The starting design was a 72-residue minibinder that sat with its second and third helices against a thioredoxin domain-containing protein from Campylobacterales. Every structure and outcome here was computed, and none was measured at the bench.

Target sequence: MIQIENEKELKKAISENQAIILYFSGDNCSVCKVLKPKIETEVSKNFPKMKLFEIKTDISKELSSHFSVFSIPTIVVLFDKKEFKRYGRNISLSLFIEEIRRIYNLMDGI

Starting binder: NNKSWKYSPEELERLQKEFISILDKLLKEGKATRKSLQRALIHFAIEVPALDGDIDVLEKAANEFVAKYLPQ

Folding the sequences together gives this model.
Amino acid sequence: MIQIENEKELKKAISENQAIILYFSGDNCSVCKVLKPKIETEVSKNFPKMKLFEIKTDISKELSSHFSVFSIPTIVVLFDKKEFKRYGRNISLSLFIEEIRRIYNLMDGI
Amino acid sequence: NNKSWKYSPEELERLQKEFISILDKLLKEGKATRKSLQRALIHFAIEVPALDGDIDVLEKAANEFVAKYLPQ
């Protein structure tokens, strides 16, 4: 999972990628450590055109504030710079995949 | 929290007309390309809290618009 540590890197990630997932986490978050490999696996398998980034909130409180992220883990999904949905620690992986797929499939073109 | 309910036929027709109006504006401004229409569809679909059937209507409308005004 690619690390974003500052606002410049975040802006670049959003501007250069049609579809991204931002994973807000922390080193002292046991739920984040368990969920992270599950998210990596499901995104790699289902959404190869999406870029997955990690933002550690203890390193960059400015970035978590920018997205109004007040708890971790938080997963924010963007398509074409626009936030689609966000998911917390009680995420349903099956619903996460189902909801993202509907918009993701529109990226294949008209 | 679950956005699985459907729009009524009348509401869906209104949404479709609104979406087509956005595409028509792109066409009139000389900004209509397959890419810009795809972006418009994605942005509009994000705002619609709907099931697959409602998104399919919008996608179909976009494809018909492309076929009519942007033939390969």
């Amino acid at each position: 999972m690619i690390q974003i540590e500052n606002e410049k890197e975040l802006k670049k990630a959003i501007s250069e990628n049609q579809a991204i997932i931002l994973y807000f986490s922390g080193d002292n978050c046991s739920v984040c450590k368990v969920l992270k490999p599950k998210i990596e696996t499901e995104v790699s398998k289902n959404f190869p055109k999406m870029k997955l980034f990690e933002i550690k909130t203890d390193i960059s409180k400015e970035l978590s504030s920018h997205f109004s992220v007040f708890s971790i883990p938080t997963i924010v999904v963007l398509f074409d710079k626009k936030e689609f949905k966000r998911y917390g620690r009680n995420i349903s992986l099956s619903l996460f995949i189902e909801e993202i797929r509907r918009i993701y499939n529109l990226m294949d073109g008209i | 929290n679950n956005k699985s309910w459907k729009y009524s036929p009348e509401e869906l027709e209104r949404l479709q007309k609104e979406f087509i109006s956005i595409l028509d504006k792109l066409l009139k401004e000389g900004k209509a390309t397959r890419k810009s229409l795809q972006r418009a569809l994605i942005h509009f679909a994000i705002e619609v809290p709907a099931l697959d059937g409602d998104i399919d209507v919008l996608e179909k409308a976009a494809n018909e618009f492309v076929a009519k005004y942007l033939p390969q």

On binder helix 2, Gln38 hydrogen-bonded to the backbone of target Leu106 and Met107, and Arg34 to that of Ile110. Binder Leu41 and Ile42 lay against target Leu106, and Ile46 against Lys82 and Phe84. Binder Arg39 and His43 engaged target Asp80, while Glu47 paired with Lys82. From helix 3, Asp52 formed a salt bridge with target Arg102, and Ile55 and Glu59 flanked Leu106. This design was the first reference, meaning the best so far, on which each mutant was built and against which it was judged.

With Gln38→Val and Leu51→Asp, the binder was predicted to hold the target far more loosely. No reliable bound arrangement emerged. Valine cannot make glutamine's side-chain hydrogen bonds, a plausible cost, but the new charge at loop position 51, which had grazed target Arg102, may also have mattered.

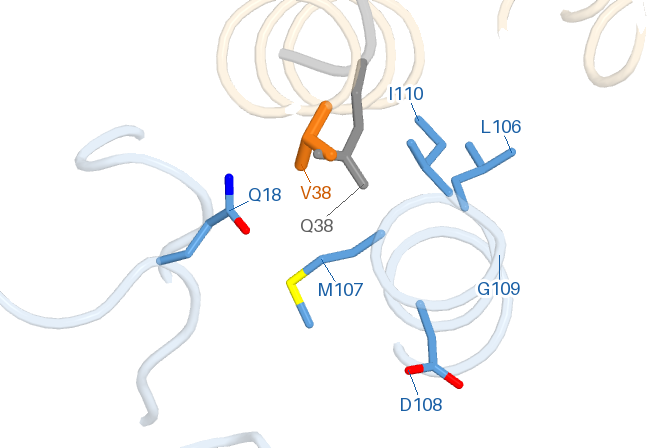
Gln38→Val near target Leu106 and Met107, with the old side chain gray, the new one orange and target residues blue. In every panel, a dashed line is a polar contact in that particular model; the discussion ignores those that don't recur across predictions.

According to the model, Ile46→Tyr with Ala50→Trp greatly decreased binding. The binder's placement became uncertain. Ile46 had rested on target Lys82 and Phe84, and Ala50 had skimmed Arg102, so two large rings may have crowded this region.

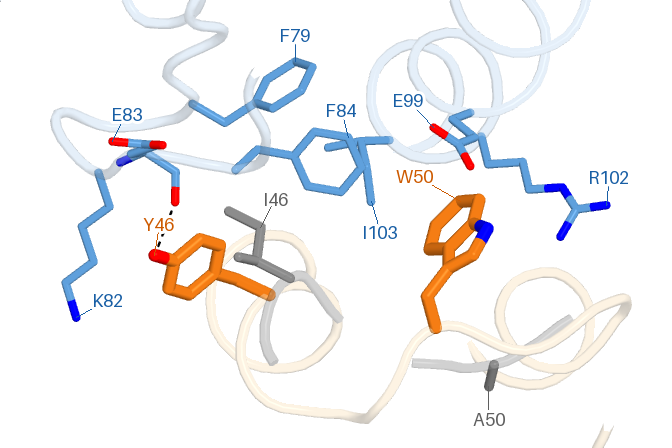
Ile46→Tyr and Ala50→Trp with target Lys82, Phe84 and Arg102.

After Gln38→Thr and Arg39→Asn, modelled binding moved sharply downward. The complex could not be placed with confidence. Threonine was probably too short to reach the target backbone, and neutral asparagine could not keep the salt bridge to target Asp80.

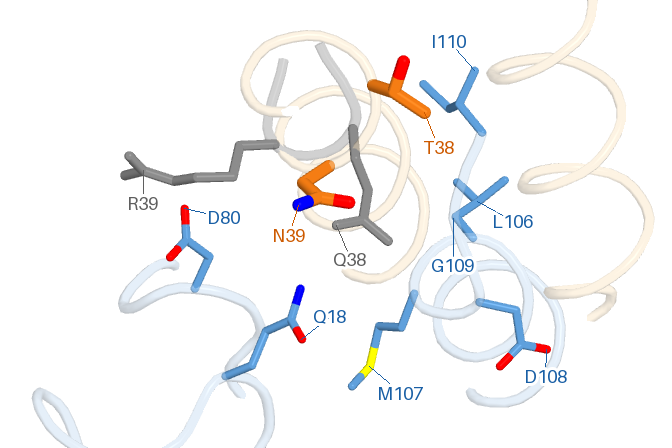
Gln38→Thr and Arg39→Asn, laid onto the reference pose, with target Asp80, Leu106 and Met107.

For Leu51→Glu with Ala62→Val, predicted binding deteriorated severely. No dependable pose remained. The original residues had only brushed target Arg102 and Ile110, respectively, so their contacts did not explain a loss this large.

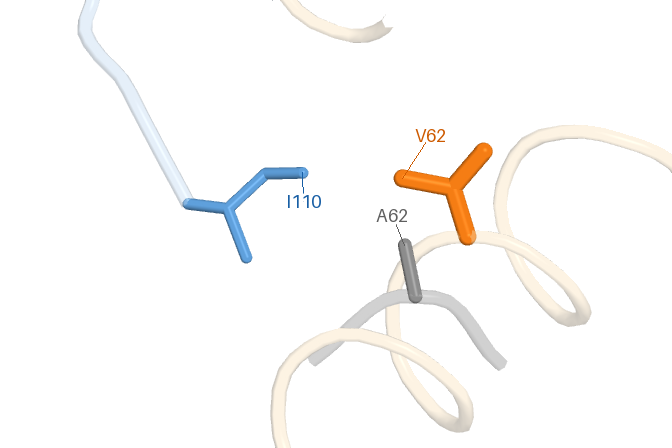
Ala62→Val, laid onto the reference pose, beside target Ile110.

The computed effect of Asp54→Leu and Asn63→Lys on binding was an improvement. Binder Lys63 settled against target Ile110, which asparagine had hardly reached, while Leu41 lost its contact there. Lysine's longer carbon chain may suit that hydrophobic side chain, although position 54, without steady target contact before or after, could have helped indirectly. Both mutations entered the reference.

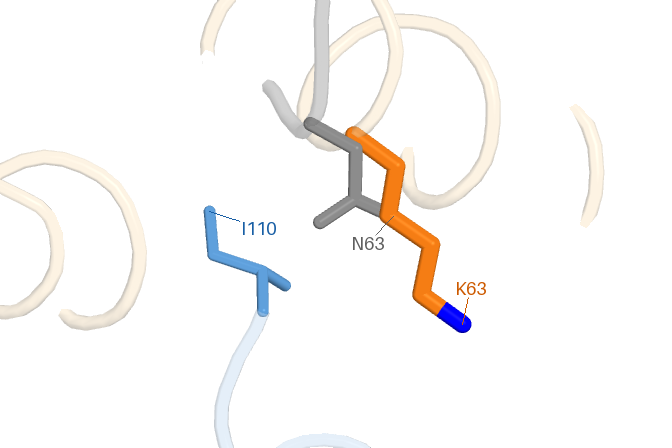
Asn63→Lys beside target Ile110.

The Ile46→Tyr, Val66→Ile mutant's predicted grip was far looser than the reference's. Its bound position was unresolved. Val66 had leaned on target Ile110, so either change could have interfered, but a second loss involving Tyr46 suggested limited room by target Lys82 and Phe84.

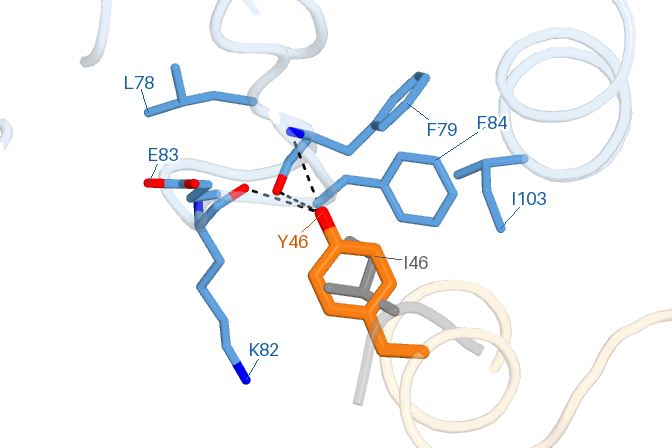
Ile46→Tyr among target Phe79, Lys82 and Phe84.

With Ala45→Trp and Ile55→Gln, the binder was expected to bind more loosely. Trp45 lay against target Arg102, Ile103 and Leu106, whereas Gln55 kept Leu106 but lost Arg102. Despite other new contacts, binder Arg34 and Gln38 lost their hydrogen bonds to the backbone of Ile110 and Leu106, respectively. The added bulk may have shifted helix 2.

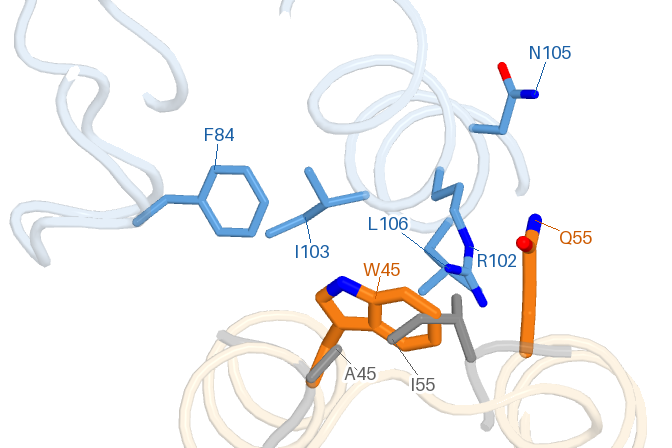
Ala45→Trp and Ile55→Gln with target Arg102, Ile103 and Leu106.

In the model, Ile46→Val with Ala62→Gly decreased binding. Val46 kept target Phe84 but exchanged Lys82 for Phe79, and Gly62 scarcely met Ile110, where alanine had by then been packing. Contacts gained elsewhere did not compensate. The smaller residues perhaps filled the interface less well, and glycine tends to destabilize helices.

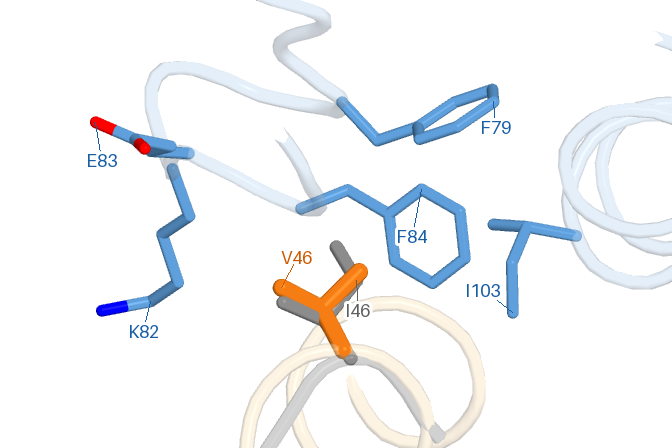
Ile46→Val among target Phe79, Lys82 and Phe84.

After Glu59→Arg and Val66→Ala, predicted binding moved upward. Arg59 stayed on target Leu106 and added hydrogen bonds to the backbone of Asn105 and Gly109. Unlike glutamate, arginine can donate to backbone carbonyls near a helix end. That may have outweighed Ala66's fainter contact with target Ile110 and the loss of binder Arg34's hydrogen bond. Both mutations were carried forward.

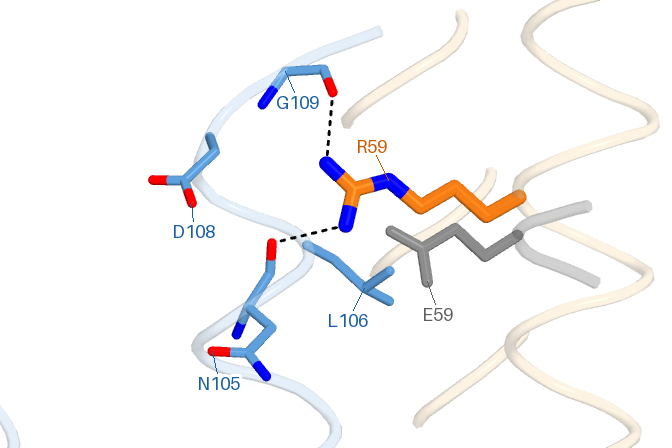
Glu59→Arg with target Asn105, Leu106 and Gly109.

For Gln38→Ala with Pro49→Asn, computed binding deteriorated greatly. No trustworthy complex formed in the model. Pro49 had made no steady target contact, whereas Gln38 had bonded to the backbone of target Leu106 and Met107, making loss of its amide the likelier cause.

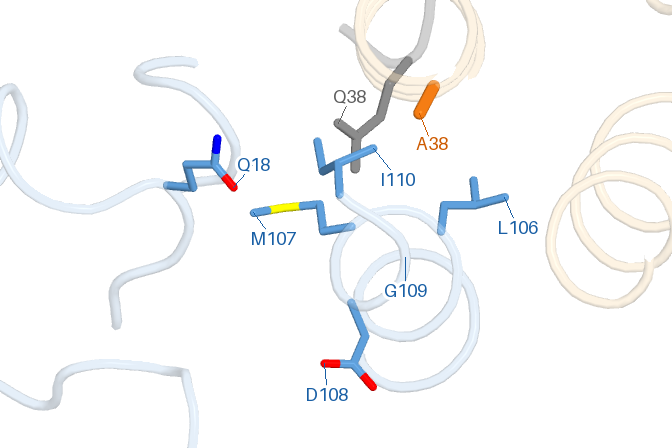
Gln38→Ala near target Leu106, Met107 and Gly109.

The predicted effect of Arg34→Leu and Arg39→Asn on binding was a reduction. Leu34 gained packing against target Ile110, and Asn39 still touched Asp80 but without the salt bridge. Losing arginine's charge or reach may have cost more than the new packing returned.

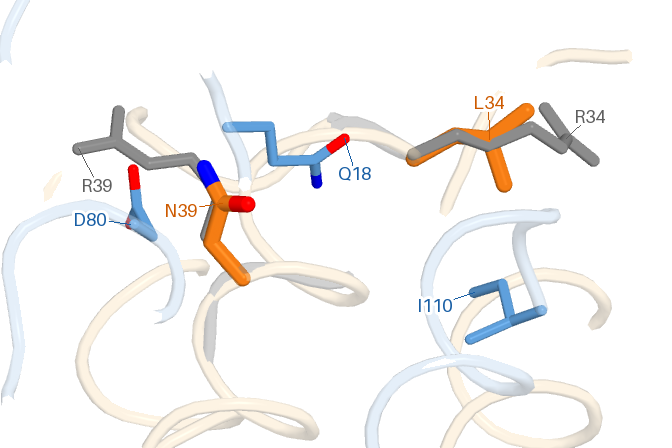
Arg39→Asn and Arg34→Leu with target Gln18, Asp80 and Ile110.

The Ile46→Lys, Asp52→Tyr mutant's modelled grip was much looser than before. Lys46 traded packing on target Lys82 and Phe84 for a hydrogen bond to the Glu83 backbone. Tyr52 gave up the salt bridge to target Arg102, and binder Glu47 lost its own to Lys82. Adding a positive charge and removing a negative one probably suited these basic residues poorly.

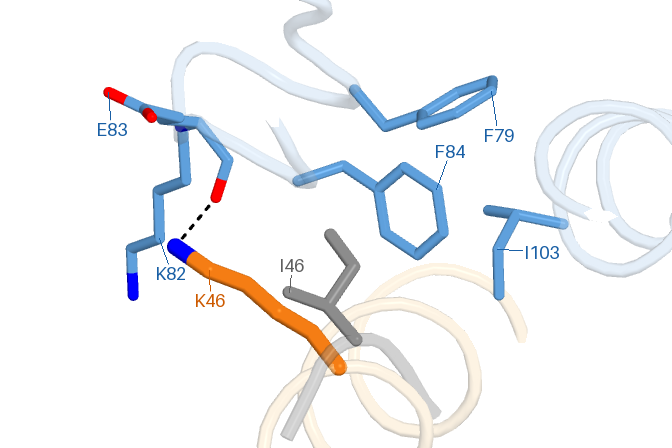
Ile46→Lys with target Lys82, Glu83 and Phe84.

With Ser21→Ala and Pro49→Asn, the binder was predicted to bind more tightly. The contacts offered little explanation: position 21 had no steady partner on the target, Asn49 only grazed target Lys85, and binder Glu47 lost packing on Lys82. Alanine may have steadied helix 1, or asparagine relaxed the loop. This mutant became the reference.

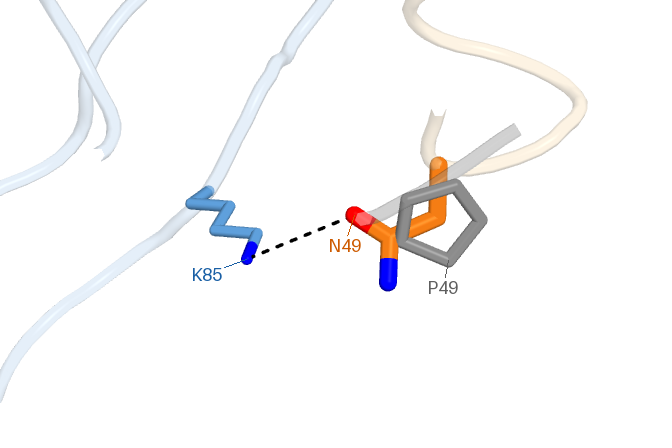
Pro49→Asn beside target Lys85.

According to the model, Arg34→Met with Ile42→Phe strongly decreased binding. Position 34 remained marginal, while Phe42 spread beyond target Leu106 and Met107 to Phe79, Asp80 and Ile103. Although binder Arg59 regained a backbone bond to Gly109, Gln38 lost its bond to Met107, and Ile46 and Glu47 lost their interactions with Lys82. The ring seemed to gain contacts at its neighbours' expense.

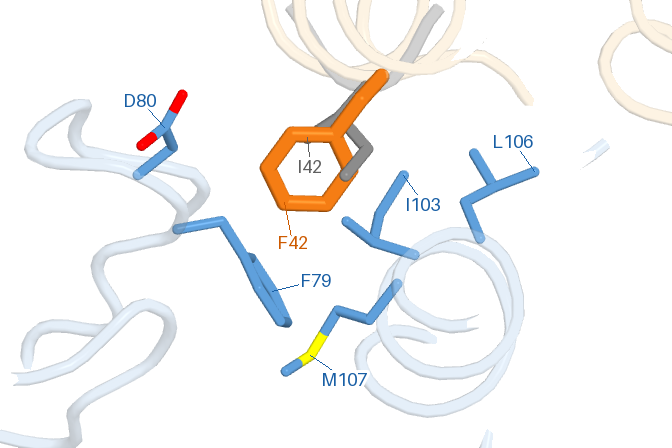
Ile42→Phe among target Phe79, Ile103, Leu106 and Met107.

After Gln38→Asn and Arg39→Met, modelled binding moved neither clearly up nor down. Asn38 kept the backbone bond to target Leu106 but not Met107, Met39 lay against Gln18 and Asp80, and binder Arg59 picked up a bond to the Gly109 backbone. Arg39 had by then only been packing on Asp80, so another long side chain could plausibly stand in. The reference was retained.

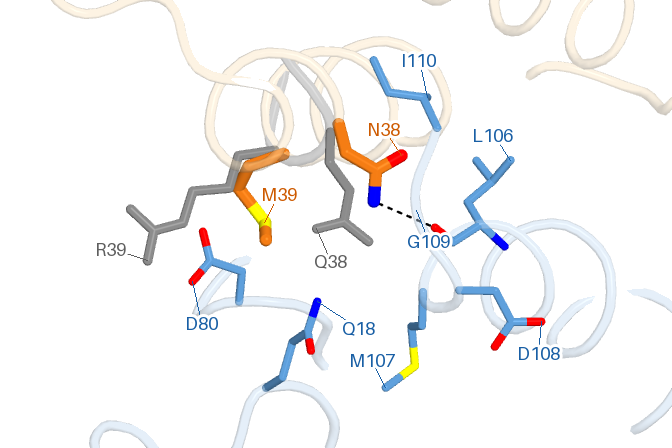
Gln38→Asn and Arg39→Met with target Gln18, Asp80 and Leu106.

For Ala45→Ile with Asn49→Met, predicted binding deteriorated steeply. Ile45 touched target Ile103 and Leu106 as lightly as alanine had, Met49 lost the faint Lys85 contact, and binder Leu41 came off Leu106. Crowding at position 45 was possible, but these modest changes hardly accounted for the drop.

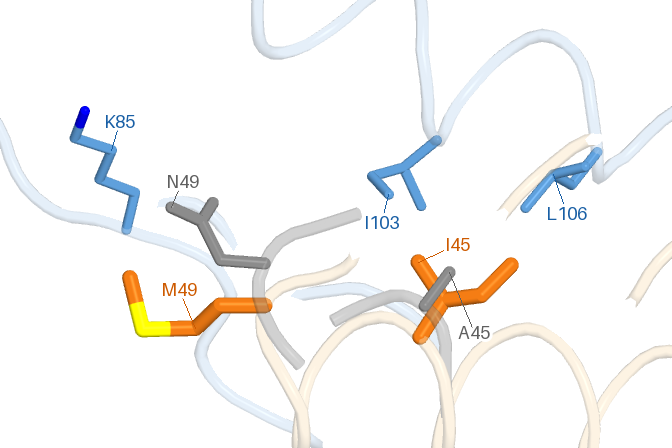
Ala45→Ile and Asn49→Met with target Lys85, Ile103 and Leu106.

The computed effect of Asn2→Arg and Arg39→Asp on binding was a reduction. Position 2 had no steady target contact in either form. Asp39 placed a negative charge close to target Asp80, so repulsion was the likely explanation.

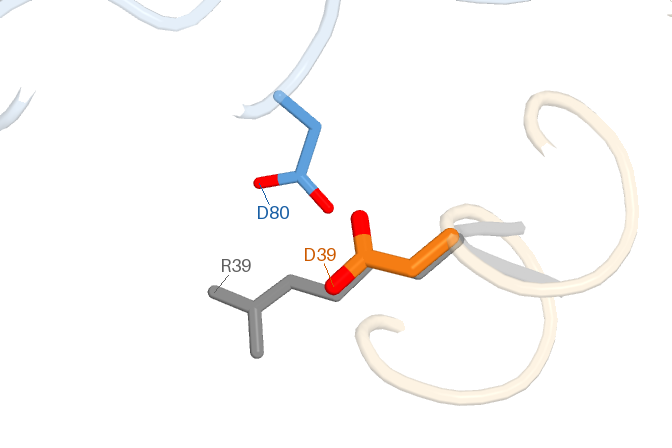
Arg39→Asp beside target Asp80.

The best design overall carried Ser21→Ala, Pro49→Asn, Asp54→Leu, Glu59→Arg, Asn63→Lys and Val66→Ala. It was predicted to bind far better than the start, with a confidently modelled interface.

Final binder: NNKSWKYSPEELERLQKEFIAILDKLLKEGKATRKSLQRALIHFAIEVNALDGLIDVLRKAAKEFAAKYLPQ

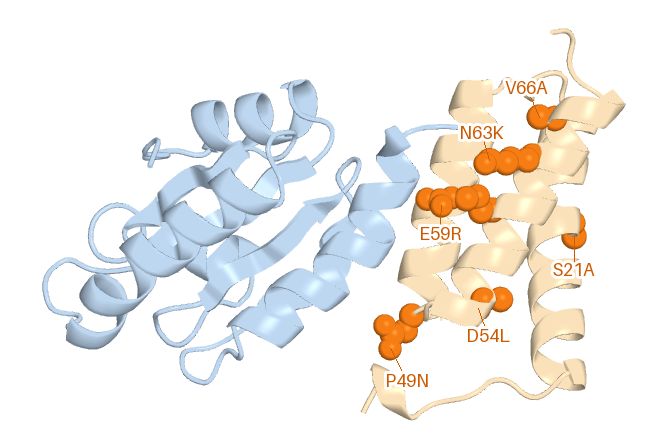
The whole final complex, with the target pale blue, the binder pale orange and side chains that differ from the start as orange spheres.

Taken together, the predictions favored a binder with medium-sized aliphatic side chains at the centre: Leu41, Ile42 and Ile55 around target Leu106, and Ile46 against Phe79, Lys82, Phe84 and Ile103. Near the target's C-terminus, they favored backbone hydrogen bonds from an amide at binder position 38 and an arginine at 59, with Lys63 lying on Ile110. Target Asp80 was best met by His43 and a long side chain at 39, either arginine or, alongside Asn38, methionine. Salt bridges from binder Lys3, Glu47 and Asp52 to target Glu98, Lys82 and Arg102, respectively, completed the interface.

Because mutations came in pairs, these single-position preferences remained inferences. The predictions disfavored mutants that lost the amide at binder position 38, put a short polar residue at 39 or an acid at 51, enlarged Ile42 or Ala45, or replaced Ile46 with a smaller, aromatic or positively charged residue. Extra packing did not improve predicted binding where bulky rings arrived and Gln38's backbone hydrogen bonds were disrupted.